How does an antibody grip a surface where oily and charged side chains lie side by side? That was the problem posed by the N-terminal SAM-like domain of a phage integrase from Thomasclavelia cocleata. Its largely helical site mixed hydrophobic groups, which favor burial, with amides, acids and bases, which need partners when they give up water.

The target sequence: MVFKNILNEVYYEYMEYEGKQVRGYNTIVYYENTMKNYIENSIGRMKIRFIKYKQLQDYFNELEKNKSHTTAVNAKKVIFATL

The starting antibody Fv: VH: QVQLPESGPRLVKPSETLSLTCSVSGESIDSILYWWTWIRQHPGKGLEWIGNILSGVSPVYSPSLKTRLTISIDTSKNQFYLRLNSATAADTAVYYCARFPAPGLESPENPRLGPVWGQGTTVTVSS VL: DIVMTQSPLSLPVTPGEPASISCRSSQSLLHSNGDTNLDWYLQKPGQSPQLLIYLVSNRASGVPDRFSGSGSGTYFTLKISRVEAEDVGVYYCMQKSELPYTFGQGTKVEIK

Modelled complex:
């Protein structure tokens, strides 16, 4: 049976058992800051299987406009590292 | 133009359920760019946040109302809802729906994502 | 919960003169993403709250430039450079840095 997981929960499980063991210190800090700043209280609360491509694209586009291309790319990296 | 009219019964008897609808027009409620929000204002007093909902996510509730409160969303009707069980006279207020931008999305260069409020609807809880 | 405290709570004004309202938060409103999530609203008699200033200092669309906001951290100010009769109502500061969103008590501005 495939478990239905919230993005936040899958991210923290990944970091606990794999991500911190294979990523450098600066990347770990960056991932955790990106989660705290943008994802945890937004898309991170959604079940992964219900996240639509258009929702992701709209979110990344607005984040790029409001903050930066780099911020948007890093949010993508965090989300897709979790998937 | 985004609009958020509130609707529902203006008079609610004590112990009954207060039920309100926010009808969103001018944008899709299925957007994850915004928290869809209920706020109320008691007679002659300030503003109180009630709760938020994001499409596809469990709502977040005010701790003082959590045990009586349900907020839900229907994307097919582009509406979100407030249900407050076991109403008392203390629940008499003007109720507003609103949207607030998700973290990091609001900026002076792109103000269109800013907060939007409904007109408000008065609900009286009385015998 | 972040407590928002406004001063003064009542502000009688003479048209043409400046006015100033302060708002203090019980903790910093600077979010780790760099935003300071402090807004100002005006509620005119019989109306819903209308956004005046967002993110400390940015005027909402259609808001006259006689309104300005400033501040940082825990202390914020709304200024009206020349009060007009249409500016009467109750002014609220609001934080949206964390849930629950919280509001100041309101400042009632009225013509003396």

Every structure here was computed, and every effect rests on a predicted interface score rather than a measurement. Numbering runs sequentially along each chain. Antibody residues carry VH or VL, and residues without a chain label belong to the target. Each variant was made from, and compared with, the best design so far, which we'll call the parent.

## Variant 1

VH V57M, L105T and R112L together scored below the parent. VH Val57 had rested against Arg45 and Met46, VH Leu105 against Glu62 and Leu63, and VH Arg112 had formed a salt bridge with Glu62. The variant could not be placed reliably, so its contacts were unknown. Giving up both hydrophobic surface and a charge pair may have been the cost.

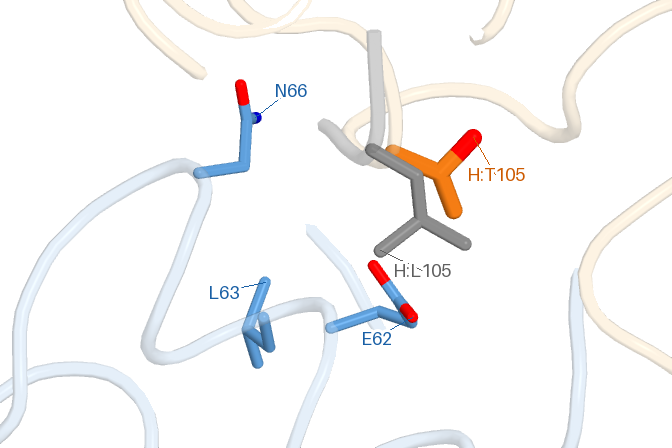
VH L105T near Glu62, Leu63 and Asn66, overlaid on the parent's pose, with the old side chain gray, the new one orange and target residues blue. Dashes in these pictures mark polar contacts in a single prediction; the text follows the consensus of the predictions, so the two can differ.

## Variant 2

With VH D30W and VL D35Q, predicted affinity fell. Both aspartates had paired with lysines, VH Asp30 with Lys52 and VL Asp35 with Lys67. Neither tryptophan nor glutamine can supply that negative charge, a plausible explanation, although the new pose was too uncertain to inspect.

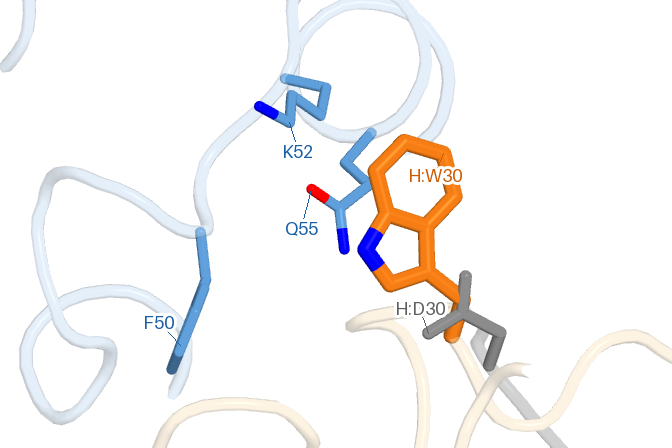
VH D30W with Phe50, Lys52 and Gln55.

## Variant 3

The pair VH L33D and R112S underperformed in silico. Again no dependable pose emerged. VH Leu33 had lain against Tyr59 and Glu62, so the mutations would put an acid beside Glu62 while removing its arginine partner, probably an unfavorable exchange.

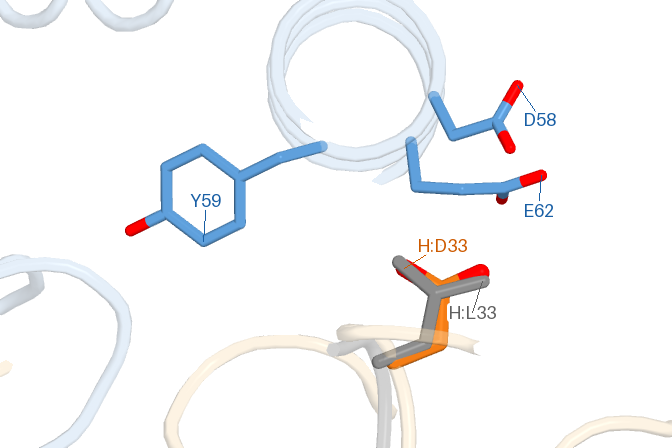
VH L33D, overlaid on the parent's pose, with Asp58, Tyr59 and Glu62.

## Variant 4

VL L99F, on its own, came out ahead in the prediction. The leucine, in CDR-L3, had made no consistent contact. The phenylalanine just grazed Arg45, and VH Trp35 gained packing against Asn41. The larger ring may have helped partly by settling its surroundings. This variant became the parent.

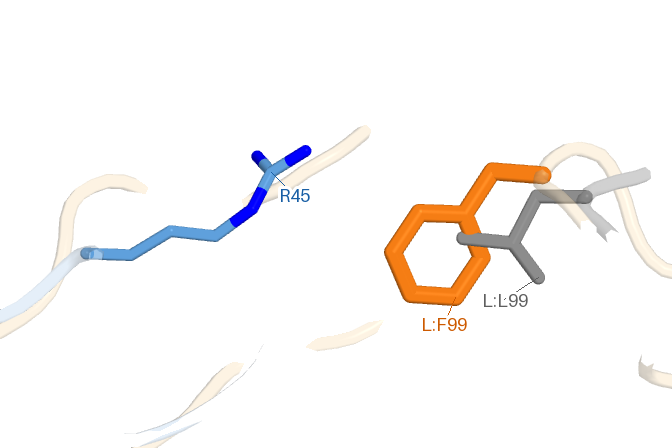
VL L99F beside Arg45.

## Variant 5

When VH E106Q and E109K were combined with VL H31K, predicted affinity rose sharply. In CDR-H3, VH Gln106 lost the glutamate's faint touch on Asn66, while VH Lys109 hydrogen-bonded to the Lys67 backbone, where the glutamate had found no steady partner. VL Lys31 traded histidine's packing on Asn37 for a hydrogen bond to the Lys36 backbone.

Nearby, VL Asn33 gained a hydrogen bond to Tyr38 and VL Phe99 packed against Asn41, though hydrogen bonds to Asn66 and the Asn37 backbone were lost. Lysines reaching backbone carbonyls could explain the gain, but no mutation was tested alone. All three were carried forward.

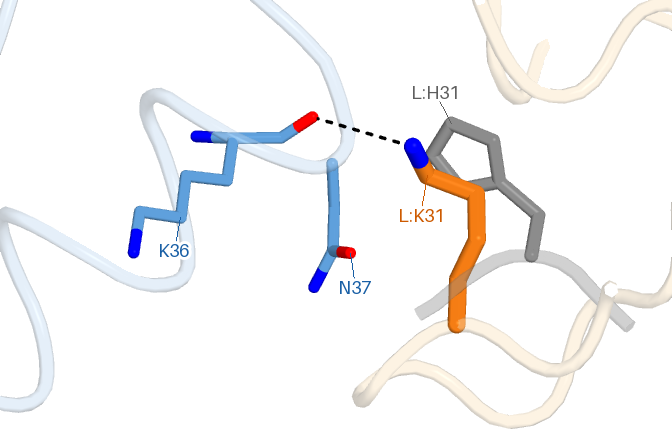
VL H31K with Lys36 and Asn37.

## Variant 6

VH S58Y and G104W with VL F99Y scored far below the parent. VH Trp104 packed against Tyr38, Tyr59, Glu62 and Leu63, where glycine had only brushed Tyr38 and Lys67. VH Tyr58 newly skimmed Arg45, while VL Tyr99 kept Asn41 but lost Arg45.

Elsewhere, VH Trp35 lost its Asn41 backbone hydrogen bond and its Arg45 packing, and VH Asp30 lost a hydrogen bond to Gln55. The added bulk may have levered established contacts apart.

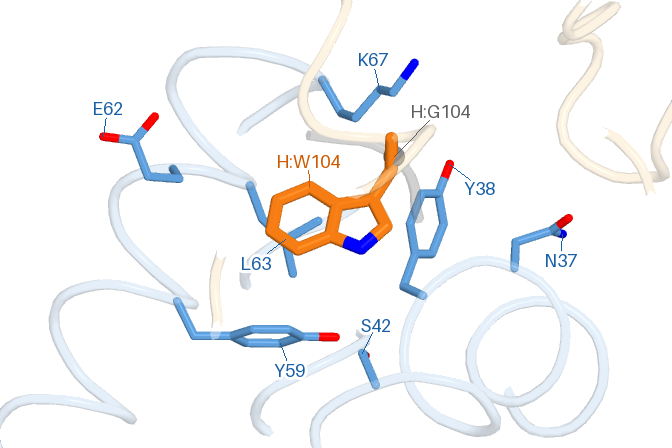
VH G104W among Asn37, Tyr38, Ser42, Tyr59, Glu62, Leu63 and Lys67.

## Variant 7

Two CDR-H3 mutations, VH P103Y and L113Y, were greatly inferior by the score. VH Tyr103 added Asn37 to the proline's contact with Asn41, and VH Tyr113 added a hydrogen bond to the leucine's packing on Glu62. However, the VH Arg112 salt bridge disappeared, as did VH Trp35's packing on Asn41. Replacing a rigid proline and adding two rings may have reshaped the loop.

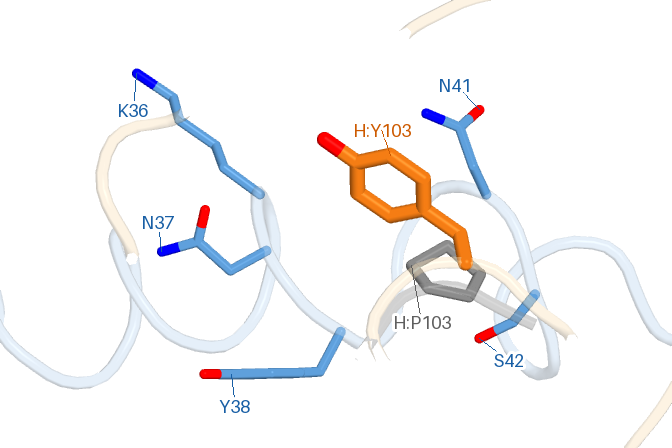
VH P103Y with Lys36, Asn37, Tyr38, Asn41 and Ser42.

## Variant 8

Predicted affinity dropped steeply with VH S58L, VH S107T and VL N33T. VH Leu58 made only a glancing contact with Arg45. VH Thr107 kept the serine's packing on Asn66, adding a hydrogen bond to its backbone and contact with Lys67. VL Thr33 still lay against Asn37 and Tyr38 but lacked the asparagine's hydrogen bond to Tyr38. That was the clearest loss, though it may not explain so large a drop.

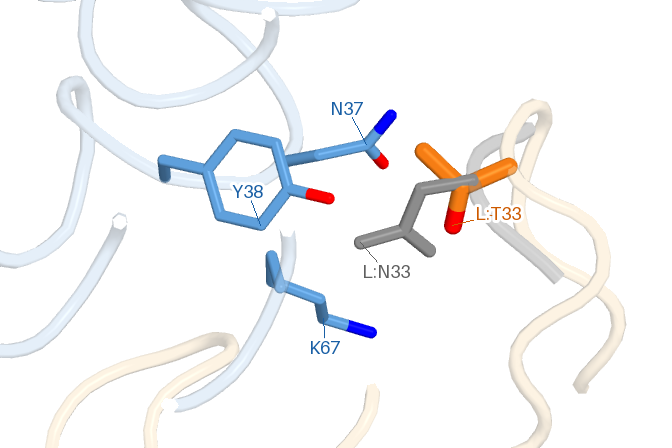
VL N33T with Asn37, Tyr38 and Lys67.

## Variant 9

VH V57A and S58E outperformed the parent in silico. By this stage, neither of these CDR-H2 positions had been touching the target steadily. VH Ala57 now packed against Arg45 and Met46, and VH Glu58 lay at the fringe of Arg45 and Lys47. The smaller side chain may have let the loop sit closer, and the acid may have suited its basic neighbors. Both mutations passed into the new parent.

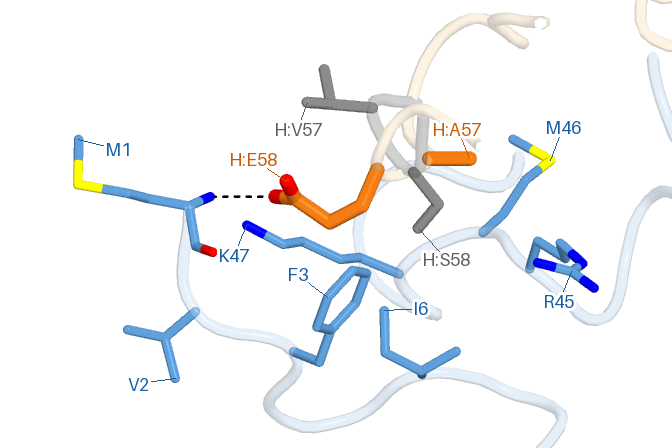
VH V57A and S58E with Met1, Val2, Phe3, Ile6, Arg45, Met46 and Lys47.

## Variant 10

VH E58M left predicted affinity essentially unchanged. Methionine kept the marginal contact with Arg45 and lost the one with Lys47. So the negative charge appeared dispensable, hinting that it had not driven the previous gain. The parent kept its glutamate.

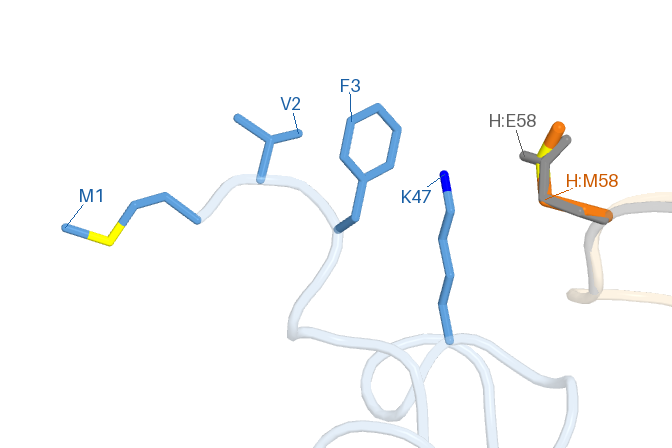
VH E58M with Met1, Val2, Phe3 and Lys47.

## Variant 11

The combination of VH L33E, V60Y and L113F came out behind in the prediction. VH Glu33 lost the leucine's packing on Tyr59 and sat close to two other acids, Asp58 and Glu62. VH Tyr60 kept the valine's Arg45 contact and hydrogen-bonded to Asn41 and Arg45, while VH Phe113 still rested on Glu62.

VH Asn110 also lost its hydrogen bond to Glu62, and VL Phe99 its packing on Arg45. Repulsion plausibly outweighed the new bonds, consistent with the earlier aspartate at VH 33.

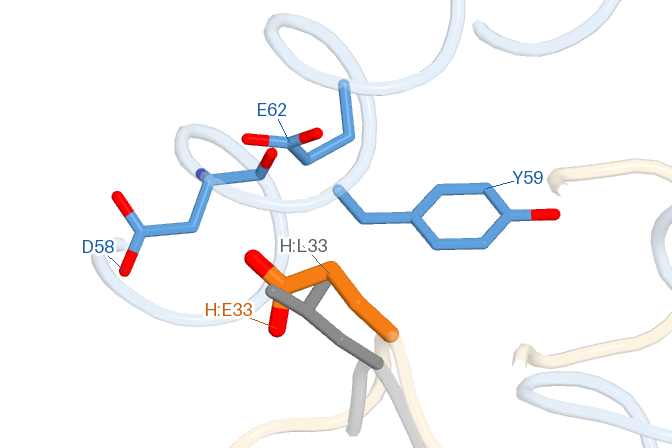
VH L33E with Asp58, Tyr59 and Glu62.

## Variant 12

VH I32S with S55Y scored level with the parent, which was retained. VH Ile32 had spanned Ile43, Met46, Gln55 and Tyr59. Serine kept only Ile43 and Gln55, adding a hydrogen bond to the latter's backbone. VH Tyr55 covered Met46 and Phe50, where serine had scarcely reached Met46, and VH Asp30 switched from Lys52 to Lys54. Hydrophobic contact gained at one position may have replaced what the other lost.

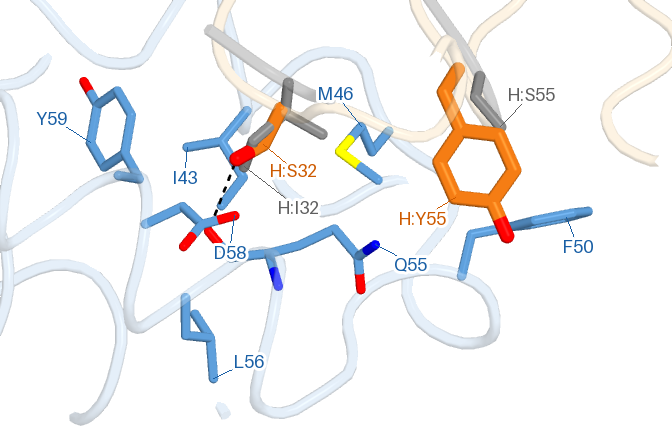
VH I32S and S55Y with Ile43, Met46, Phe50, Gln55, Leu56, Asp58 and Tyr59.

## Variant 13

VH W35H and VL F99Y neither raised nor lowered predicted affinity appreciably. VH His35 exchanged the tryptophan's contacts with Asn41 and Arg45 for packing and a hydrogen bond at Ser42. VL Tyr99 again kept only Asn41. New backbone hydrogen bonds to Arg45 and Lys67 may have compensated. The parent stood, but this result suggested that VL F99Y alone did not explain variant 6.

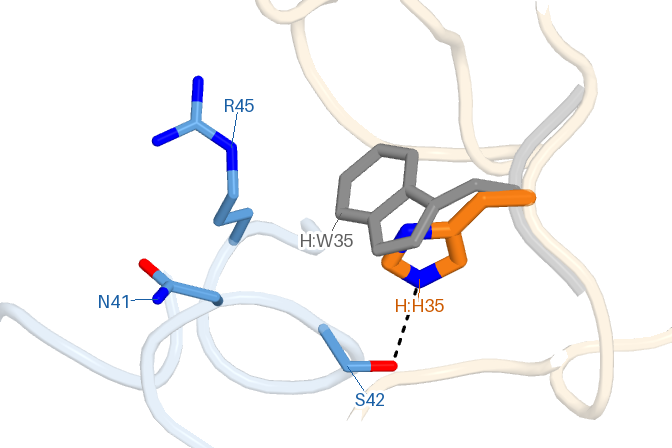
VH W35H with Asn41, Ser42 and Arg45.

## Variant 14

VH G56T, L105I and N110Q tied with the parent in the prediction and were not kept. VH Thr56 traded glycine's backbone hydrogen bond with Lys47 for packing on Phe50. VH Ile105 held Tyr59 and its backbone bond to Asn66 but released Glu62 and Leu63. VH Gln110 still hydrogen-bonded to Glu62, though no longer to Asn66, and reached Lys65.

VH Arg112 lost its salt bridge, but also its unfavorable closeness to Lys65. That bridge was apparently not essential in this setting.

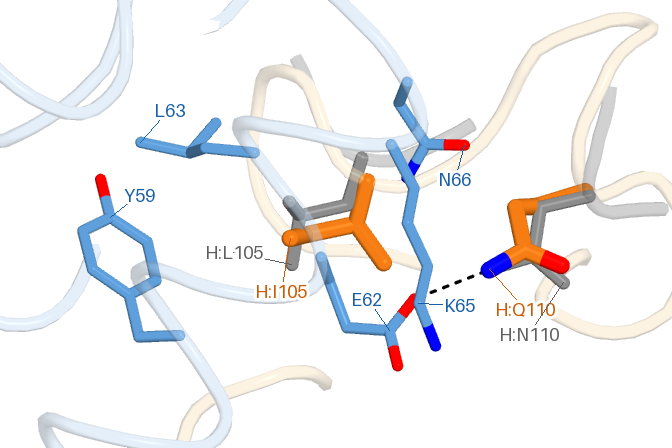
VH L105I and N110Q with Tyr59, Glu62, Leu63, Lys65 and Asn66.

## Variant 15

The single mutation VH N110H performed about as well as the parent in silico and was set aside. Asparagine's hydrogen bonds to Glu62 and Asn66 gave way to histidine's packing on Lys65 and a bond to its backbone. This position seemed to accept several polar side chains.

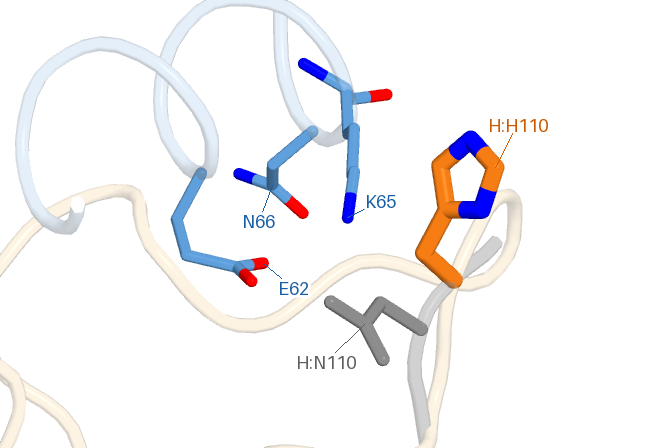
VH N110H with Glu62, Lys65 and Asn66.

## Variant 16

VH G56L and A57Q, together with VL N33Q, came out far behind in the prediction. VH Leu56 lost the backbone bond to Lys47 and found no replacement, unlike the earlier threonine. VH Gln57 kept Met46 but lost Arg45. VL Gln33 hydrogen-bonded to the target's Asn33 and, through backbone, to Asn37, abandoning Tyr38.

Both replacements of VL Asn33 had thus lost the Tyr38 hydrogen bond and accompanied large drops. Crowding in CDR-H2 could also have contributed here.

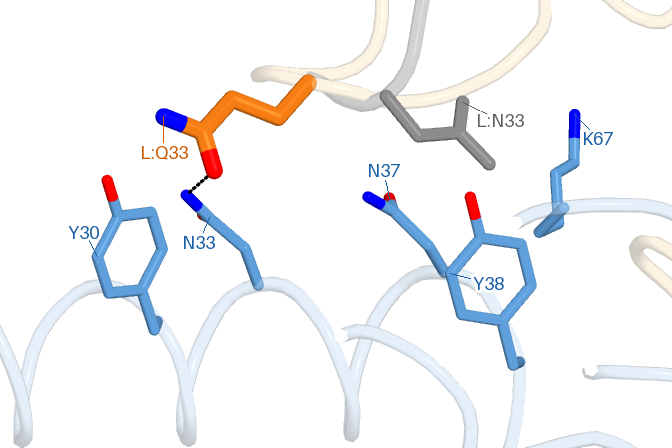
VL N33Q with the target's Tyr30, Asn33, Asn37, Tyr38 and Lys67.

## Variant 17

By the score, VH S107D was on a par with the parent, which stayed. Aspartate gained a salt bridge with Lys67 but gave up serine's hydrogen bond to Asn66, and VH Leu105 lost contact with Tyr59. The gains and losses may simply have cancelled.

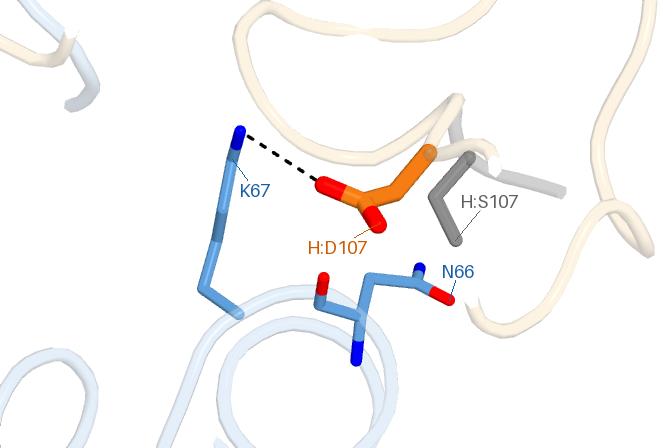
VH S107D with Asn66 and Lys67.

## Variant 18

For VH L54I with VL D35N, predicted affinity fell. VH Ile54 packed against Ser42 and Met46 just as leucine had. VL Asn35, similar in shape to aspartate but neutral, lost the salt bridge and hardly reached Lys67. The missing charge was the likelier cause, in keeping with variant 2, though neither variant isolated it.

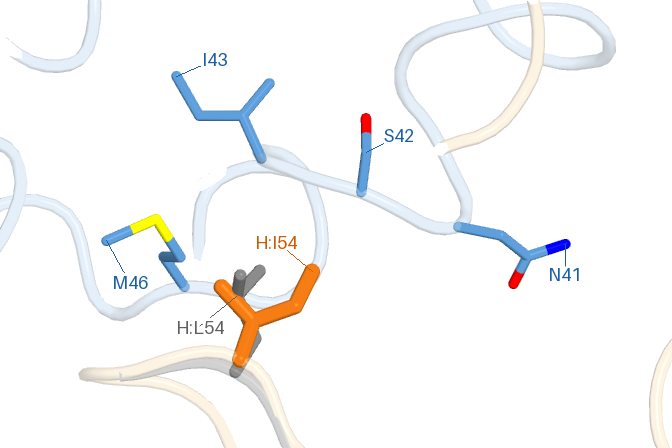
VH L54I with Asn41, Ser42, Ile43 and Met46.

## What the predictions favored

The best design was variant 9, carrying VH V57A, S58E, E106Q and E109K, and VL H31K and L99F. It scored far above the start, with a confidently modelled interface.

Its sequence: VH: QVQLPESGPRLVKPSETLSLTCSVSGESIDSILYWWTWIRQHPGKGLEWIGNILSGAEPVYSPSLKTRLTISIDTSKNQFYLRLNSATAADTAVYYCARFPAPGLQSPKNPRLGPVWGQGTTVTVSS VL: DIVMTQSPLSLPVTPGEPASISCRSSQSLLKSNGDTNLDWYLQKPGQSPQLLIYLVSNRASGVPDRFSGSGSGTYFTLKISRVEAEDVGVYYCMQKSEFPYTFGQGTKVEIK

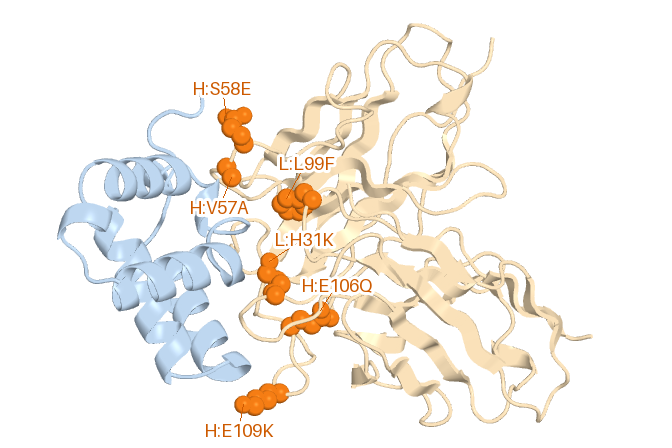
The final complex, with the target pale blue, the antibody pale orange and side chains that differ from the start as orange spheres.

The predictions favored a hydrophobic center, with VH Ile32, Leu33, Leu54 and Leu105 covering the surface formed by Ile43, Met46, Tyr59 and Leu63. Beside it, Asn41 and Arg45 were met by aromatic rings at VH 35 and VL 99, with a small alanine at VH 57. Phenylalanine at VL 99 was the only gain traced to a single mutation.

Around that center, they favored matched polar partners: aspartate at VL 35 for Lys67, asparagine at VL 33 for Tyr38, and aspartate at VH 30 for the lysines near Gln55. The largest gain came with lysines at VH 109 and VL 31 and glutamine at VH 106, although the lysines' hydrogen bonds were not evident in the final model, leaving the mechanism uncertain. VH 58, 107 and 110 each tolerated a substitution made alone.

The features to avoid, all inferred from combined mutations, were an acid at VH 33 facing Asp58 and Glu62, a neutral residue at VL 35, replacement of VL Asn33, and large rings at VH 103, 104 or 113. On this surface, added contacts were often not enough to raise predicted affinity when established ones were displaced.